Scientist: The target is a response regulator receiver domain-containing protein from Rhodobacterales.

Target sequence: MANGTGSPLRDPGDRSVVIVEDDVLIAEDLAWMCRDFDLSVLETFYVGEGTAERILELAPRYVLMDVRLGGAIDGVEVARLVHDEAPSIRVVFVTGSNEPPTIQRINEDHPHRILIKPIAPQDLREAVEG

Starting binder sequence: MSYEEEFDIFARIVWEALDEEGRRILERVRELLREYERSSRPREVLPEAIWEVRNLHYAIKDKEEVPREAREYLVDLYIALREELERAQ

Here is the predicted structure of the unmutated complex.
Amino acid sequence: MANGTGSPLRDPGDRSVVIVEDDVLIAEDLAWMCRDFDLSVLETFYVGEGTAERILELAPRYVLMDVRLGGAIDGVEVARLVHDEAPSIRVVFVTGSNEPPTIQRINEDHPHRILIKPIAPQDLREAVEG
Amino acid sequence: MSYEEEFDIFARIVWEALDEEGRRILERVRELLREYERSSRPREVLPEAIWEVRNLHYAIKDKEEVPREAREYLVDLYIALREELERAQ
């Protein structure tokens, strides 16, 4: 029996993800791993501008969020905008650096998980299954 | 030109920028491309080749001495191998 009630912000289920990553190869690699884990990749974004609004419309369970994005808005800012409106969306940061100032900024956003590039499949699986 | 021959050009360009681990990954990619081109069952080689090209990308992506064209080659190689794997399925 379907619930019969929908809203503009329907929960797409436990198995949905949005990827935000400006490196094409890394974005494809993440998407491939997600699909291997039976996650539904709703969309991949390569920039920060306008992306928080799109994430909120898509309402994924997870966001894989690169910290550095080419442009005026980085991934930490996108995640903060998303958290302000939908704190239940689980943001998993992916970063190429374990630098204290970057980690401090990330932790102020209460992330679900932080992963260090290069991303091993097991680490990503734990982040989206644990 | 074969995958291995094109890869050898790339390898000469990036060799001095790589540390020992990066060079081991580079040599593994070369071996896998050779096996892929000689194999009667290329699907069996592609997953590892794709994996190691990914690792090689990480080894060079932040190295300023690596020219843009070499970076672009590696992305193109990844995509090409990925498309071949998906076509075989």

Colleague: All structures and binding effects here are predictions, not measurements, and may be mistaken.

Scientist: What happens with K61→Q in the binder's third helix, plus Y78→L and E86→N in its fourth?

Colleague: That candidate comes out far behind in the prediction. In the parent sequence, K61 rests against the target's I26, Y78 meets its L25, and E86 grazes its W32. The candidate has no reliable placement. Losing the large ring at 78 may matter, but no edit is isolated.

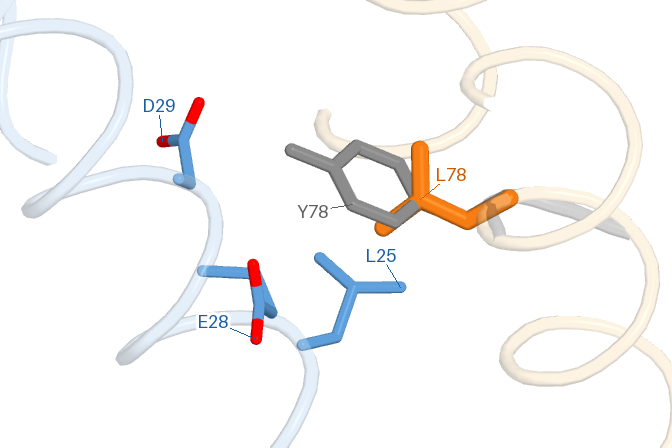
Y78→L, overlaid on the parent pose near target L25, E28 and D29, with the old side chain gray, the new orange and target residues blue. Dashes in these pictures mark polar contacts in a single prediction; some don't hold up in repeat predictions, and the text doesn't count them.

Scientist: And L74→F with R82→F, both in the fourth helix?

Colleague: It is predicted to bind much worse. L74 only brushes the target's L25, while R82 lies against its W32. The new contacts are uncertain, though phenylalanine at 82 removes a positive charge facing an acidic helix.

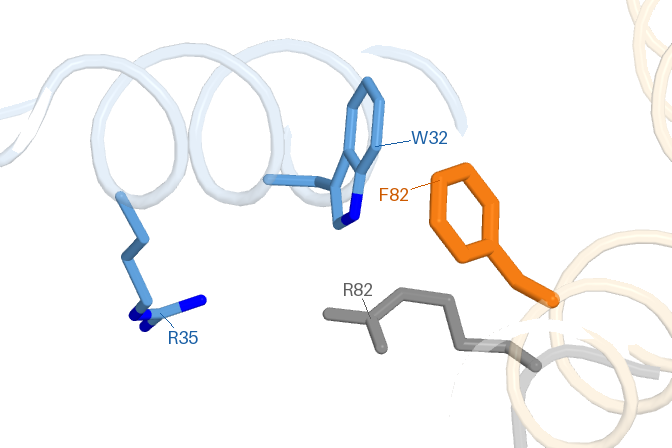
R82→F near target W32 and R35.

Scientist: What about Y58→W in the third helix, with E86→W?

Colleague: The prediction puts it behind. W58 keeps the tyrosine's contacts with target I26, K117 and P118, and W86 leans more fully on target W32. The contacts don't explain the decline.

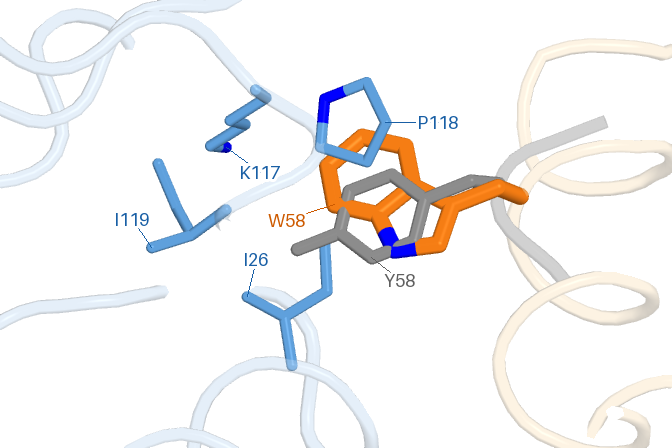
Y58→W near target I26, K117, P118 and I119.

Scientist: How do H57→S in the third helix and L85→F in the fourth fare?

Colleague: They come out far behind in the prediction. H57 hydrogen-bonds to the target's D23 and touches its L25. Serine keeps only the L25 contact, perhaps being too short for the bond. Neither residue at 85 steadily meets the target.

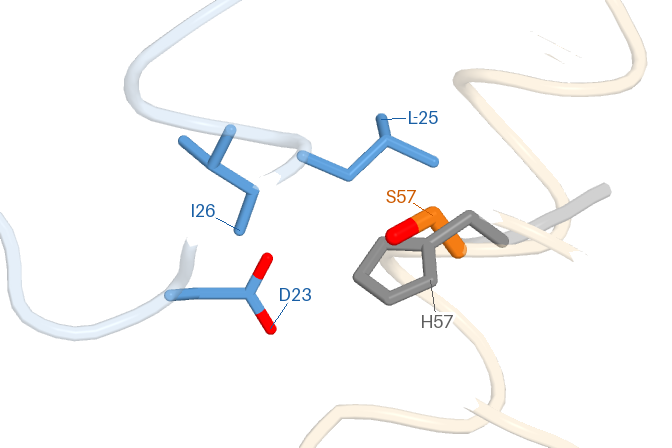
H57→S near target D23, L25 and I26.

Scientist: Suppose the edits are H57→N and E86→R.

Colleague: This candidate is predicted to bind better and becomes the parent sequence. Asparagine's amide preserves the hydrogen bond to target D23 and the contact with L25. R86, like the glutamate, just skims target W32, and binder V75 gains contact with target V24. Exchanging negative charge for positive may suit this acidic surface, but neither edit can take sole credit.

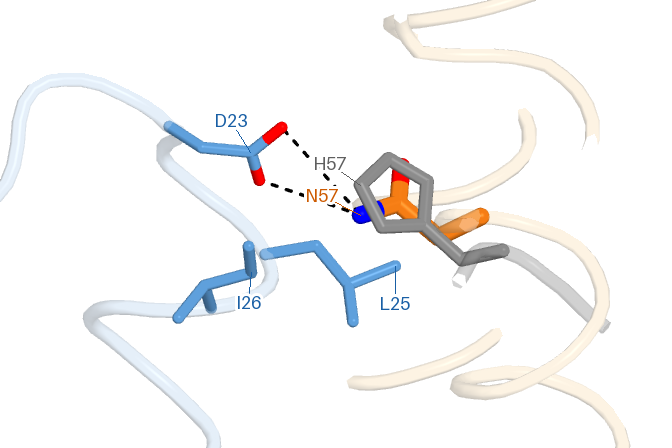
H57→N near target D23, L25 and I26.

Scientist: What do I79→L and R82→Y do in the fourth helix?

Colleague: They put the candidate far behind in the prediction, without a dependable pose. In the parent sequence, I79 touches the target's E28, and R82 forms a salt bridge with its D29 while lying against W32. Tyrosine cannot supply that charge pairing.

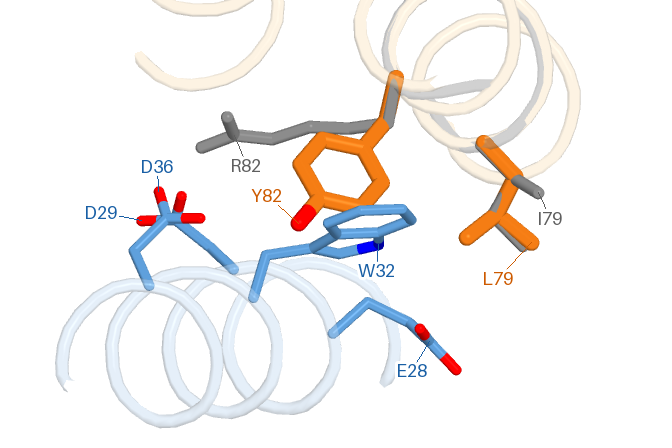
R82→Y and I79→L, overlaid on the parent pose near target E28, D29, W32 and D36.

Scientist: And N57→I, L74→I and R82→L?

Colleague: Predicted binding is much worse, and the placement is unclear. These hydrocarbon side chains can replace neither N57's hydrogen bond to target D23 nor R82's salt bridge to target D29, which plausibly hurts. L74 has only a glancing contact with target L25 to lose.

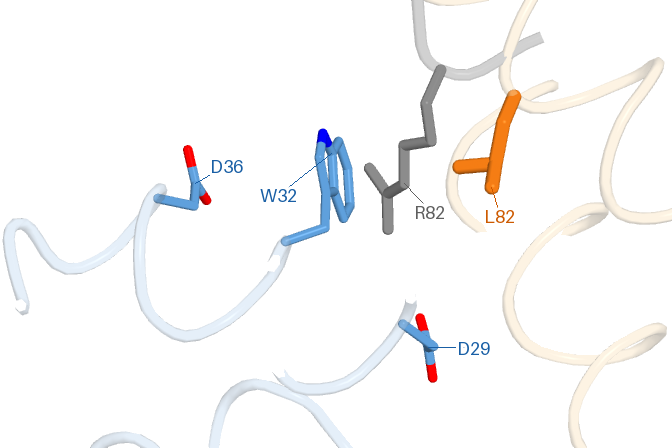
R82→L near target D29, W32 and D36.

Scientist: How about N57→R, K61→N and V75→I?

Colleague: That comes out far behind in the prediction, with no trustworthy pose. The original residues cover the target's D23, V24, L25 and I26. Arginine could complement D23 in charge, but it may be too long here, and the other edits could also be responsible.

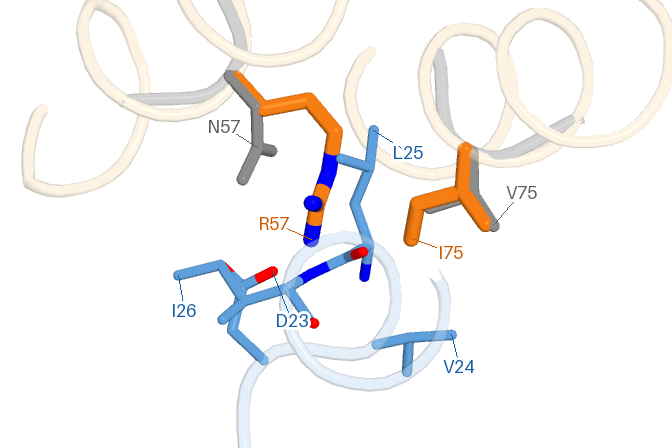
N57→R and V75→I, overlaid on the parent pose near target D23, V24, L25 and I26.

Scientist: What follows from R54→L and Y58→F in the third helix, with R82→E?

Colleague: The candidate is predicted to bind much worse and finds no clear placement. Both arginines pair with target D29 in the parent sequence, and glutamate at 82 could repel it instead. Position 58, against target I26, K117 and P118, keeps its ring but loses its hydroxyl.

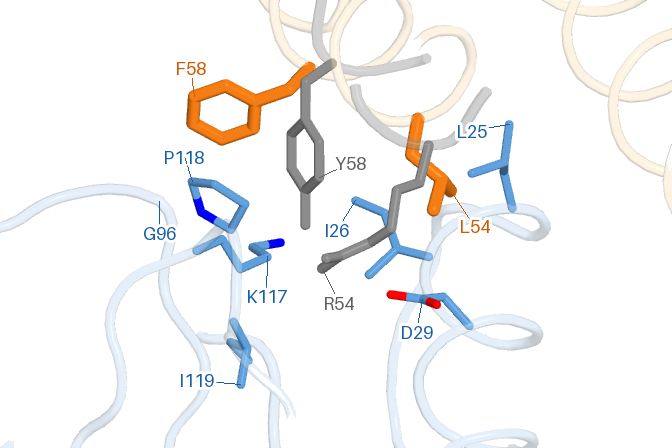
Y58→F and R54→L near target L25, I26, D29, G96, K117, P118 and I119.

Scientist: What about R54→V, E64→P in a loop, and E83→L in the fourth helix?

Colleague: This comes out ahead in the prediction, so all three enter the parent sequence. V54 still touches target D29 but gives up the salt bridge and a hydrogen bond to the backbone of target I119. L83 reaches the target's W32, which the glutamate does not, while position 64 stays off the interface. Binder W51, L74 and Y78 also gain contact with target P118, L25 and W32, respectively. Better nonpolar packing may outweigh the lost polar bonds, though the edits aren't separated.

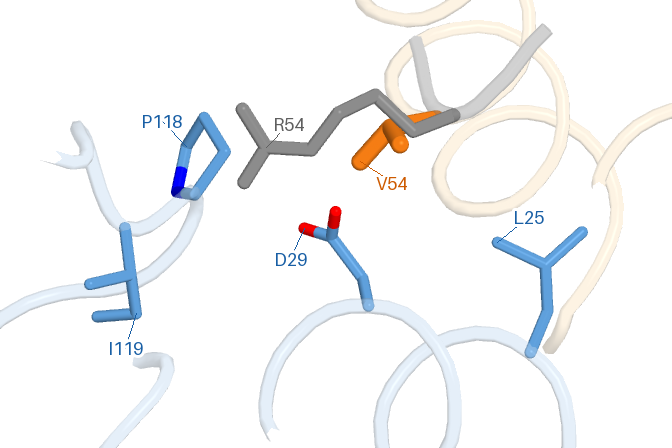
R54→V near target L25, D29, P118 and I119.

Scientist: And D8→N in the first helix, with Y78→F?

Colleague: It is predicted to bind worse. F78 retains the tyrosine's contacts with target L25, E28, D29 and W32, but has no hydroxyl to hydrogen-bond to D29. That is the likelier cause, since position 8 makes no lasting target contact.

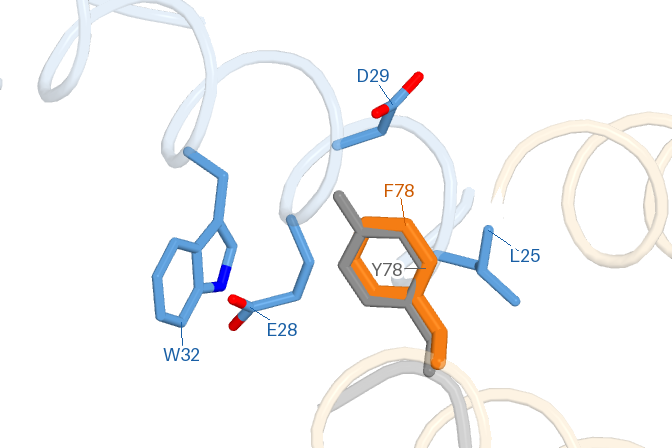
Y78→F near target L25, E28, D29 and W32.

Scientist: What of I13→G and E16→R in the first helix, with E37→D in the second?

Colleague: The prediction has it about level. None of these positions steadily touches the target before or after, which may explain the tolerance. The parent sequence stays unchanged.

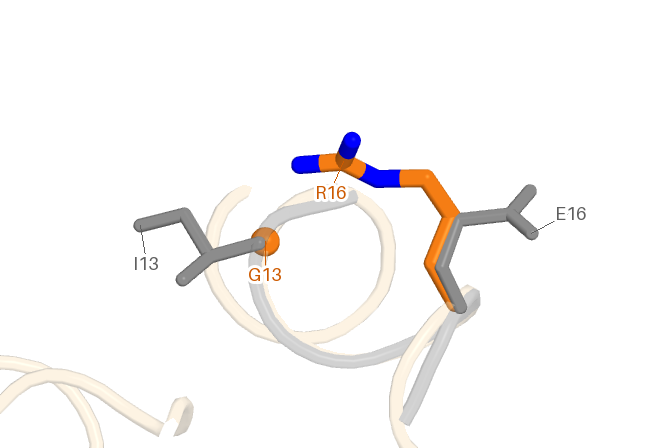
I13→G and E16→R, with no target residue close enough to draw.

Scientist: How does W51→D in the third helix do alongside N57→Y and V75→I?

Colleague: It falls far behind in the prediction. W51's broad ring covers the target's P118 and I119, and the small, charged aspartate loses both. Y57 keeps the hydrogen bond to target D23, while I75 holds target L25 but loses V24. Although binder V54 gains contact with L25, L74 loses it, K61 leaves D23, and R82 drops its salt bridge to target D36.

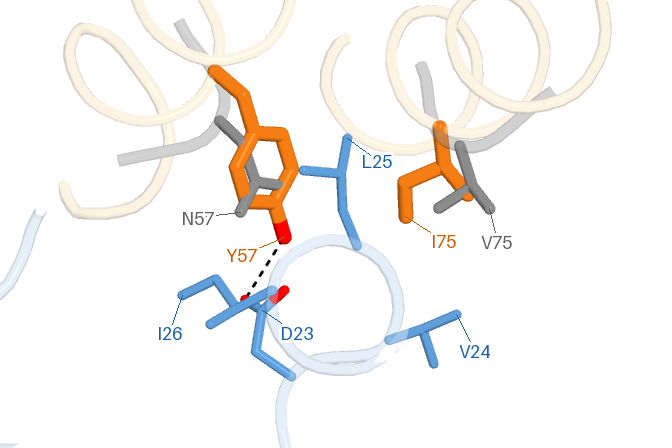
N57→Y and V75→I near target D23, V24, L25 and I26.

Scientist: What if W51→D and N57→Y come with V54→R?

Colleague: This too is predicted to bind much worse. R54 restores its salt bridge to target D29 and Y57 bonds to target D23, but D51 again leaves the target's loop. Binder K61, L74 and Y78 lose contact with target D23, L25 and E28, respectively. I suspect the missing tryptophan, though both candidates also share Y57.

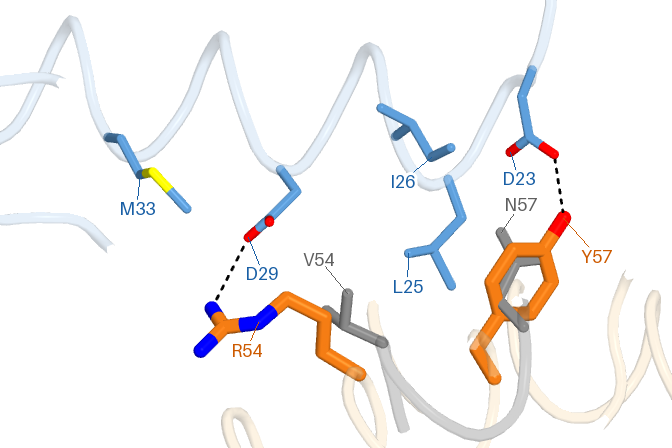
N57→Y and V54→R near target D23, L25, I26, D29 and M33.

Scientist: And R82→Q, L83→T and R86→M, along the fourth helix?

Colleague: They come out behind in the prediction. Q82 and M86 still meet the target's W32, but neutral glutamine forfeits the salt bridges to target D29 and D36. The smaller T83 loses W32, and binder K61 now sits near the like-charged target K117. Any of these could contribute.

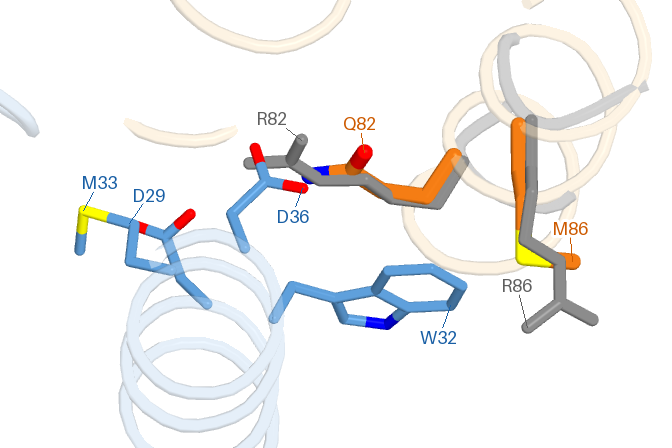
R82→Q and R86→M near target D29, W32, M33 and D36.

Scientist: What happens with Y73→F and Y78→F in that helix?

Colleague: The candidate is predicted to bind much worse. F78 again keeps the ring contacts and loses the hydrogen bond to target D29. Position 73 has no stable target contact either way, so the contacts don't explain why this drop exceeds that of the earlier F78 candidate.

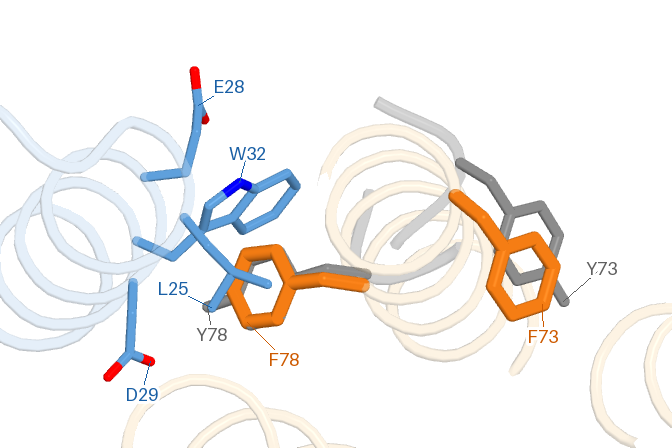
Y78→F and Y73→F, with target L25, E28, D29 and W32.

Scientist: How about Y58→P, V75→S and R86→K?

Colleague: The prediction places it far behind, with no settled pose. Proline removes the ring lying against target I26, K117 and P118, and may disrupt the binder's helix. Serine is a polar substitute for valine against target V24 and L25. Lysine keeps the charge beside target W32.

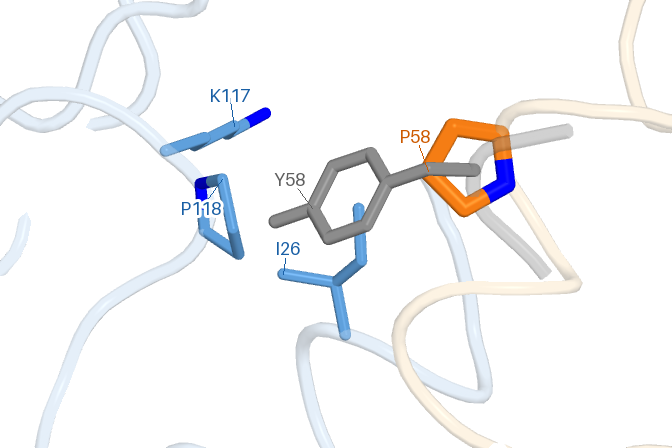
Y58→P, overlaid on the parent pose near target I26, K117 and P118.

Scientist: And V54→I, Y58→R and Y78→F?

Colleague: Predicted binding is much worse, and the pose is unreliable. Isoleucine adds bulk beside target D29, and phenylalanine cannot hydrogen-bond to it. Arginine replaces an aromatic ring with a positive charge near target K117, possibly causing repulsion.

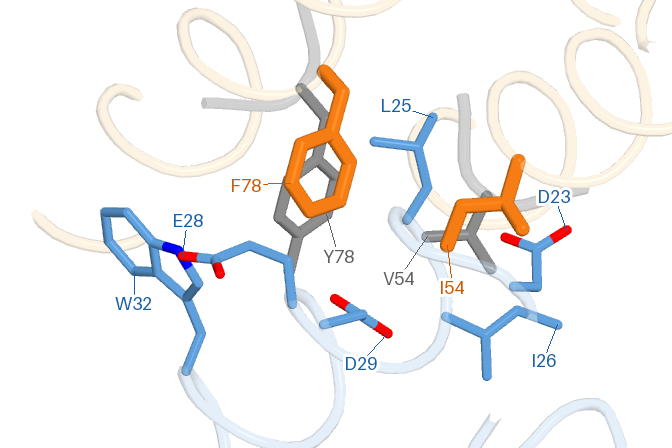
Y78→F and V54→I near target D23, L25, I26, E28, D29 and W32.

Scientist: What about Y58→N with V75→D?

Colleague: It comes out far behind in the prediction, lacking a convincing placement. Asparagine probably covers less of the target's I26, K117 and P118. Aspartate would put a charge against its hydrophobic V24 and L25, on an already acidic surface.

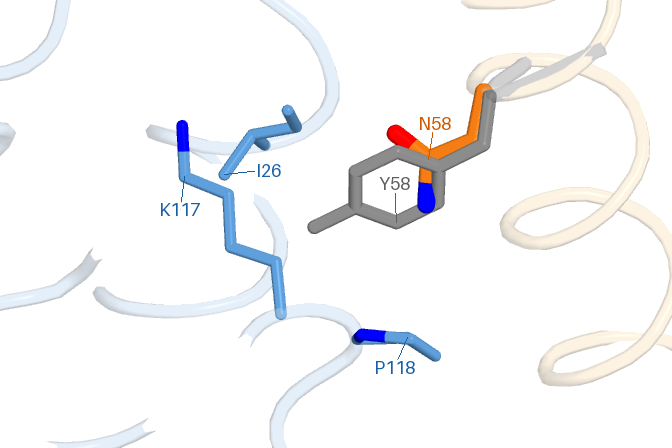
Y58→N, overlaid on the parent pose near target I26, K117 and P118.

Scientist: Which design is best overall?

Colleague: The one carrying R54→V, H57→N, E64→P, E83→L and E86→R. It is predicted to bind far better than the start, with a confidently modelled interface.

Final binder sequence: MSYEEEFDIFARIVWEALDEEGRRILERVRELLREYERSSRPREVLPEAIWEVVNLNYAIKDKPEVPREAREYLVDLYIALRLELRRAQ

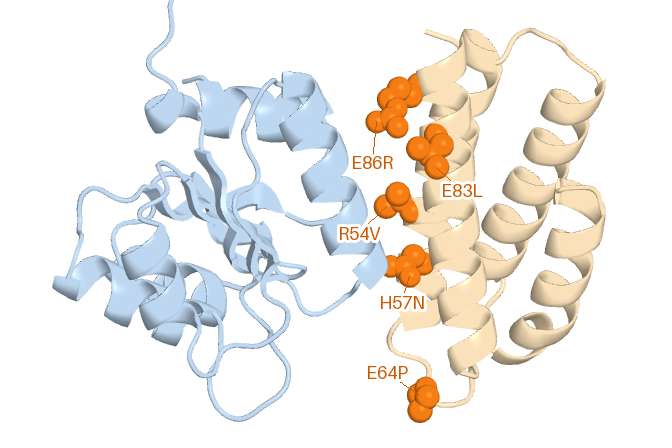
The final complex, with the target pale blue, the binder pale orange and side chains that differ from the start as orange spheres.

Scientist: So what does this target want from a binder?

Colleague: The predictions favor nonpolar coverage with well-placed polar partners, although grouped edits leave individual contributions uncertain. On the binder's third helix, that means aromatic W51 and Y58 against the target's loop around P118, a compact hydrogen-bonding N57 for its D23, and K61 along its I26. Small V54 can serve beside target D29 without a salt bridge.

On the fourth helix, they favor hydrophobic L74 and V75 at the target's V24 and L25 patch, Y78 with its hydroxyl for target D29, and positive R82 for target D29 and D36. Binder L83 and R86 join Y78 and R82 around the target's W32.

The predictions argue against removing the rings at binder positions 51, 58 or 78, losing the hydrogen bonds at 57 or 78, making 75 polar, or neutralizing or reversing the charge at 82.